Editing a minibinder against an Archaeoglobi Nmd3 N-terminal domain-containing protein

Target sequence: MHPAKVQLRGFGGREIENLLKATNAEVLKVKEGVDLYFSDVNDARFFISKLKRIFRVRIKMSTESMGFKSRGKYLFVYCLRREK

Starting minibinder: MSREPIVISAGGRYLIYRPLPNGVEVESDMPPRAQRRALRYLRRRARERGDEKAADAIQAMIEEVEAEEQ

The two are predicted to dock like this:
Amino acid sequence: MHPAKVQLRGFGGREIENLLKATNAEVLKVKEGVDLYFSDVNDARFFISKLKRIFRVRIKMSTESMGFKSRGKYLFVYCLRREK
Amino acid sequence: MSREPIVISAGGRYLIYRPLPNGVEVESDMPPRAQRRALRYLRRRARERGDEKAADAIQAMIEEVEAEEQ
């Protein structure tokens, strides 16, 4: 089981407000948009799935090593950029 | 600096792979089966050049794509 980070970019605050209120993720508002931290990547997948049904997005997926303490474990980072 | 990305194109869809210092980045509009096939190719190439960190990170992505199908 891997943690996950979801980065939302190019969204208006009002258009995603209800999705952000409904999530169990830690939500951080940053200069570039909104970052969501999930302890379980499965929850991140559910959030992304819901968002994709509403908006057209371009998705980048990356990994970050968790270091030697979490051998074989990666932080998955999903950057979702709103199209149009 | 970051290495030049590798672009895999098939059937009008794409997968862009970028190595990162501590992982890998992938952007794709391919369906999951095609993504896995492309990622397995990239993993093999990483192993052939001895880049075990890249191979391990790509393996983690393959597993994530497999989990998305379920």

All structures and outcomes here were computed, and none was measured.

Step 1. G23A and E25Q altered the binder's third strand. The starting design, which served as the first template, could not be placed reliably on the target, so neither old residue had known contacts. Predicted binding strength for the variant seemed lower than for the template. Its placement was also uncertain, leaving no contacts to explain the decline.

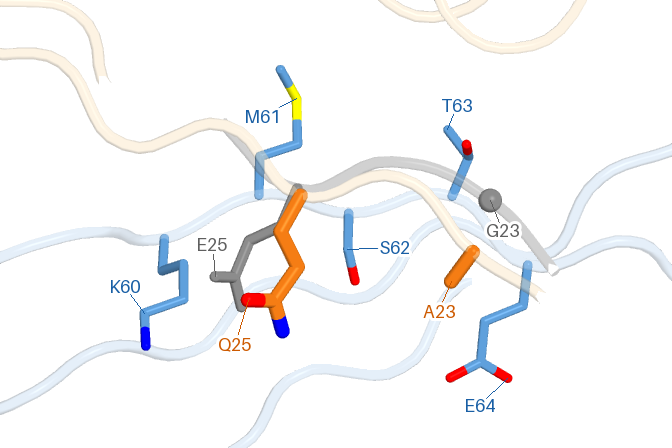
G23A and E25Q beside target residues K60 to E64, with old side chains gray, new ones orange and the target's residues blue. In every panel, a dashed line is a polar contact in that particular model; the description keeps to bonds found in a majority of the models.

Step 2. G23A and E25Q were tried again with M61S, in the binder's second helix; none of these positions had a known partner. The computed affinity trailed that of the template. Trading a long, greasy methionine for a small hydroxyl side chain did not settle the pose in this combination.

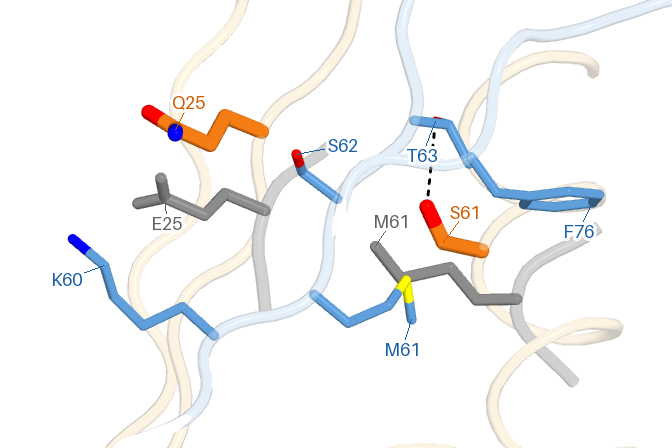
M61S and E25Q near target residues K60 to T63 and F76.

Step 3. E25D shortened an acid on the third strand, and A67S added a hydroxyl to the second helix, both at sites with no established contacts. Should these edits be made, the prediction ran, recognition of the target would deteriorate. The variant again lacked a dependable pose, so the cause remained unknown.

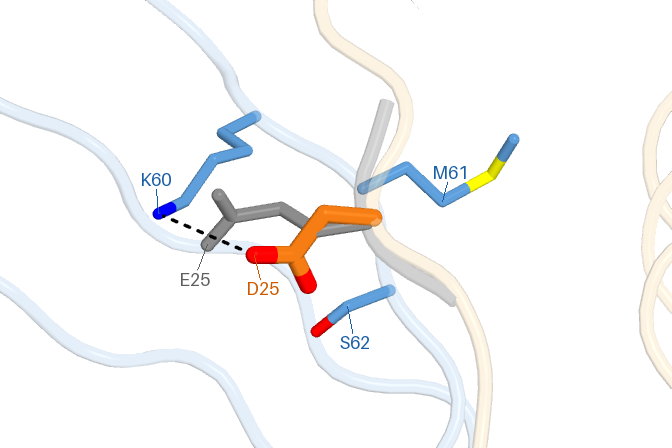
E25D beside target residues K60, M61 and S62.

Step 4. E25Q and E68Q replaced glutamates of unknown role, on the third strand and second helix, with neutral amides of similar size. The variant brought no real gain or loss in predicted binding. Removing these charges left the placement uncertain, and the template stayed.

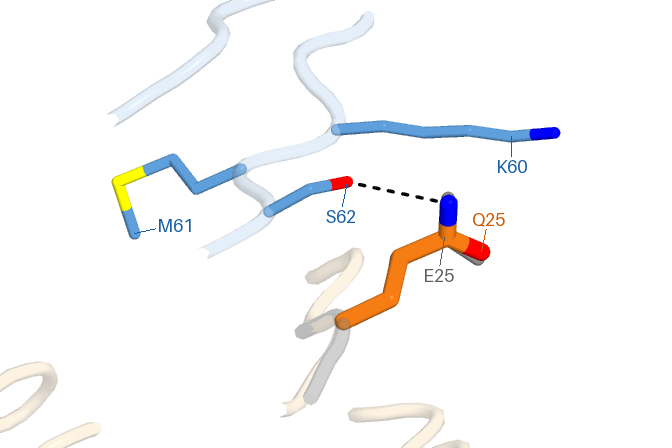
E25Q alongside target residues K60, M61 and S62.

Step 5. Y17L removed an aromatic ring from the second strand, and D56A removed an acid from the second helix. Neither old residue had an identifiable partner. Set against the template, the modelled affinity came out behind. No trustworthy interface emerged to show why.

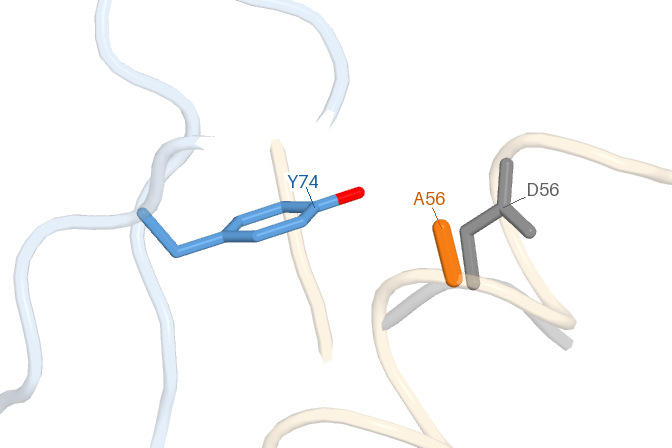
D56A near target Y74.

Step 6. A57L, M61S and A67P all fell in the second helix, whose contacts were still undefined. With them applied, predicted binding was enhanced, and the variant became the template. A credible pose now appeared: binder L57 rested against target T63 and Y74, and binder S61 formed a hydrogen bond with target T63, while P67 made no lasting contact. Leucine plausibly supplied a nonpolar surface that alanine was too short to offer, and serine suited the threonine's hydroxyl. No edit could take sole credit, and M61S had not been enough in step 2.

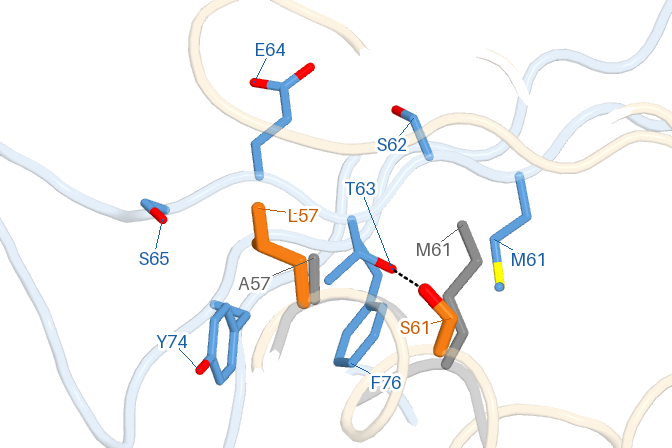
M61S and A57L facing target residues M61 to S65, Y74 and F76.

Step 7. G23H, V26W and D56W introduced bulky rings. Binder G23 had grazed target T63 and E64, and D56 had brushed target Y74. Binder V26 had made a backbone-to-backbone hydrogen bond with target M61, as paired strands do. Predicted binding strength seemed lower than for the template, and the pose became unreliable. A backbone bond needs no particular side chain, but the rings may have crowded the strands out of alignment.

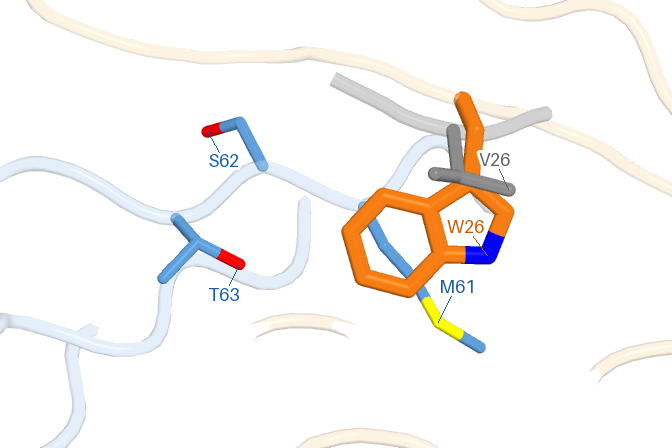
V26W opposite target residues M61, S62 and T63.

Step 8. N22K changed a binder loop residue that had lain against target S65 and hydrogen-bonded to its backbone. E64D shortened a helix glutamate that had formed a salt bridge with target R45, hydrogen-bonded to target Y78 and leaned on target M61, F76 and Y78. The computed affinity trailed that of the template by a wide margin, and the variant had no dependable placement. Aspartate kept the charge but perhaps could not reach the same partners, while lysine lacked asparagine's compact amide. Either loss could have mattered.

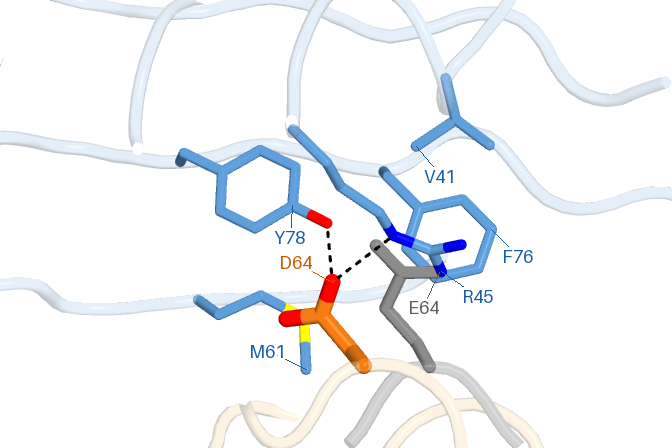
E64D among target residues V41, R45, M61, F76 and Y78.

Step 9. L20D put an acid on the second strand, where leucine had lightly touched target S62. E66R reversed the charge of a helix residue that had skimmed target R45. With these edits, recognition of the target was predicted to deteriorate sharply, and the pose was no longer credible. Such faint contacts hardly explained so large a loss. Arginine may have been repelled by target R45, or aspartate, a poor strand former, may have unsettled the binder's fold.

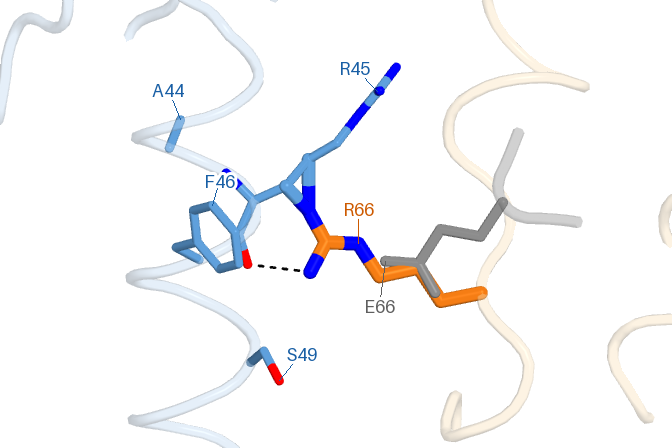
E66R near target residues A44, R45, F46 and S49.

Step 10. E25D shortened the strand residue that had lain against target S62, and L57N replaced the leucine that had met target T63 and Y74. The variant was one to drop, with far weaker predicted binding. No reliable contacts remained. Asparagine is smaller and more polar than leucine and probably covered the tyrosine ring poorly, although E25D may have shared the blame.

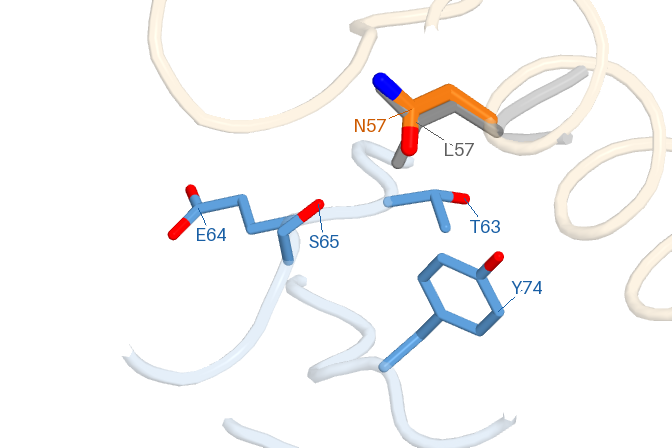
L57N, laid onto the template's pose, with target residues T63, E64, S65 and Y74.

Step 11. E25G and E27V removed third-strand glutamates that had rested on target S62 and K60, respectively. The modelled affinity came out far behind the template's, with no settled pose. Glycine gave up the side chain entirely and probably loosened the strand. Valine suits strands, but could offer no negative charge near the target's lysine.

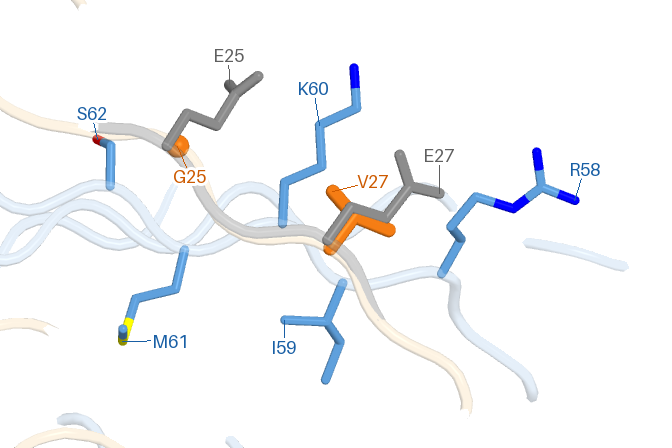
E27V and E25G, laid onto the template's pose, opposite target residues R58 to S62.

Step 12. E25D, E27I and L57F revisited the binder residues that had touched target S62, K60, and T63 and Y74, respectively. With these applied, expected binding was greatly reduced, and the placement became uncertain. As in step 11, a branched nonpolar residue had replaced an acid beside a basic part of the target, which may have been costly. The simultaneous changes at binder positions 25 and 57 prevented a firm assignment.

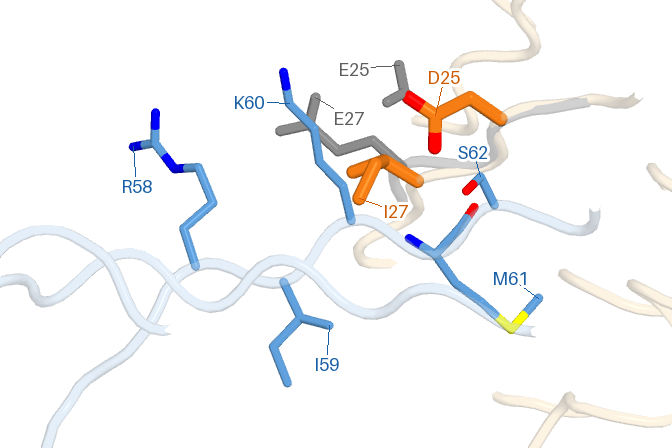
E25D and E27I, laid onto the template's pose, opposite target residues R58 to S62.

Step 13. P67A and E68Q changed neighbours near the end of the second helix, neither of which had held a steady target contact. Predicted binding strength seemed far higher than for the template, and both edits were carried forward. The restored A67 nestled against target R45, and Q68 formed a hydrogen bond with target Y78. A close approach of like charges, binder R18 and target K60, also disappeared. Proline disrupts helices, so alanine may have steadied this turn and positioned the glutamine. E68Q had accompanied no gain in step 4, suggesting that any benefit depended on its surroundings.

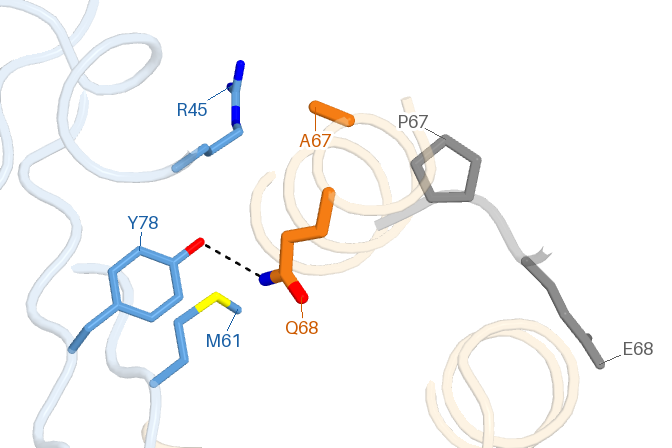
E68Q and P67A near target R45, M61 and Y78, with the old binder laid onto the new pose.

Step 14. L57F enlarged the residue lying against target T63 and Y74, and A67E lengthened and charged the one against target R45. The computed affinity fell far short of the template's, and the pose lost its definition. An acid beside arginine might have looked attractive, but there may have been too little room. Phenylalanine, also present in step 12, may likewise have fitted less well than leucine; neither edit was tested alone.

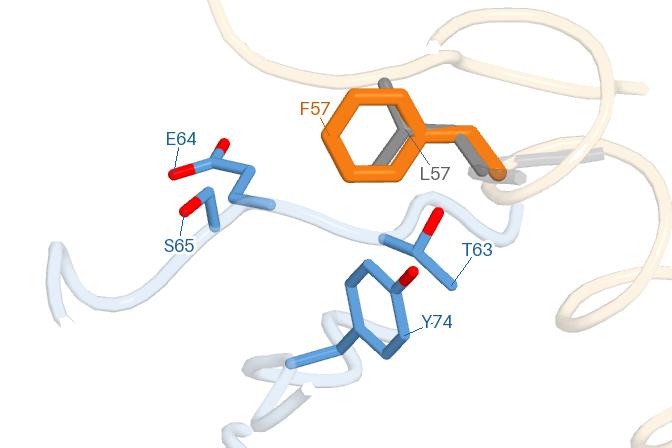
L57F facing target residues T63, E64, S65 and Y74.

Step 15. G23A added a methyl group where glycine had only grazed target T63 and E64. A54T changed a second-helix residue without a stable target contact. Recognition of the target was predicted to improve, and this variant became the template. Binder A23 now sat against target E64, while T54 still had no regular partner. The methyl probably added packing and stiffened the strand, though an indirect effect of T54 remained possible. G23A had featured in the losses of steps 1 and 2, but alongside E25Q and before a pose was established.

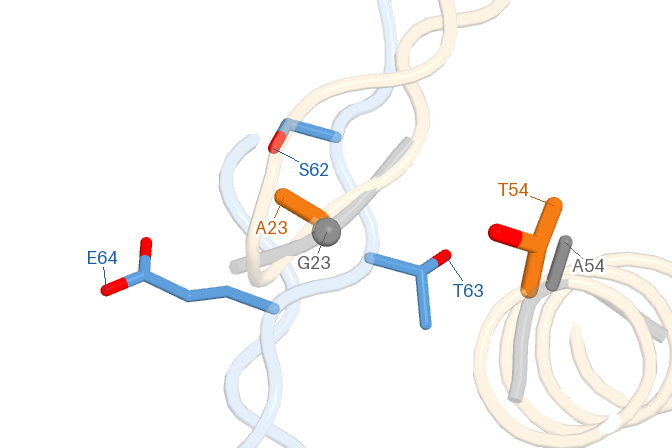
G23A and A54T, with target residues S62, T63 and E64.

Step 16. R49A trimmed a first-helix residue with no persistent target contact, and D56N neutralized the acid that had brushed target Y74. The variant offered essentially no gain and no loss in predicted binding, so the template stayed. A49 remained uninvolved and N56 touched the tyrosine just as lightly, suggesting that neither charge mattered much to the interface.

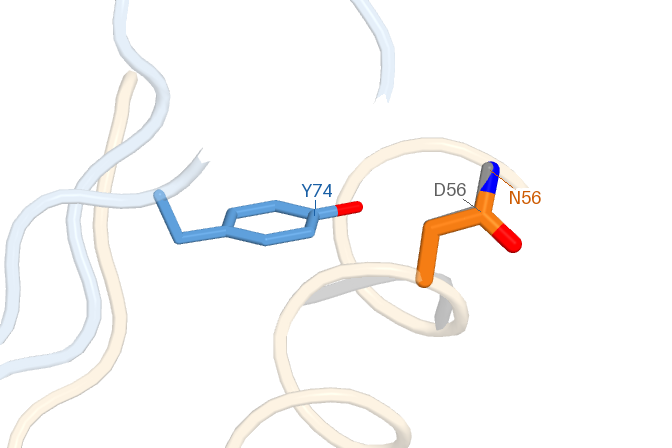
D56N near target Y74.

The best design came from step 15 and carried G23A, A54T, A57L, M61S and E68Q. It had a confidently modelled interface and was predicted to bind far better than the start.

Final minibinder: MSREPIVISAGGRYLIYRPLPNAVEVESDMPPRAQRRALRYLRRRARERGDEKTADLIQASIEEVEAQEQ

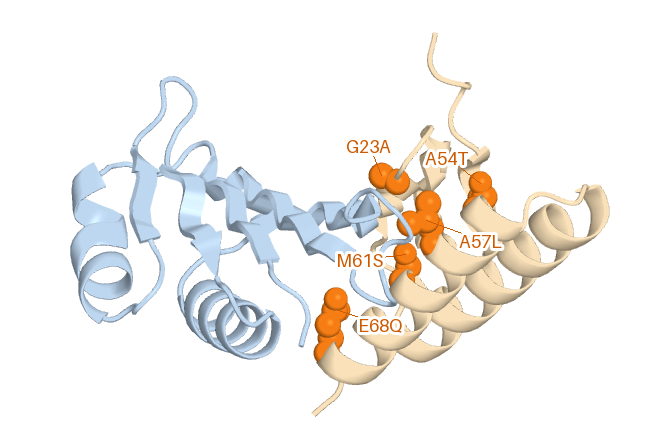
The final complex, with the target pale blue, the binder pale orange and side chains that differ from the start as orange spheres.

The predictions favored a binder that paired with the target's strand, through backbone hydrogen bonds from binder N22, V24 and V26 to target S65, T63 and M61. Along that stretch they favored a small alanine at 23 against target E64 and glutamates at 25 and 27. Binder E25 lay against target S62, while E27 met target K60 and formed a salt bridge with target R58, which also hydrogen-bonded to binder Y14.

On the second helix, they favored leucine at 57 and alanine at 60 against target Y74, and serine at 61 to bond with target T63. Further along, they favored a full-length glutamate at 64 reaching target R45 and Y78, alanine at 67 against target R45, and glutamine at 68 to bond with target Y78.

Changes to avoid, with the caution that all were tested in combinations, were bulky rings on the pairing strand, lysine at 22, shortened or nonpolar replacements for the interface glutamates, and asparagine or phenylalanine at 57. The predictions also disfavored aspartate at 20 together with arginine at 66, and designs with proline or glutamate in place of alanine at 67.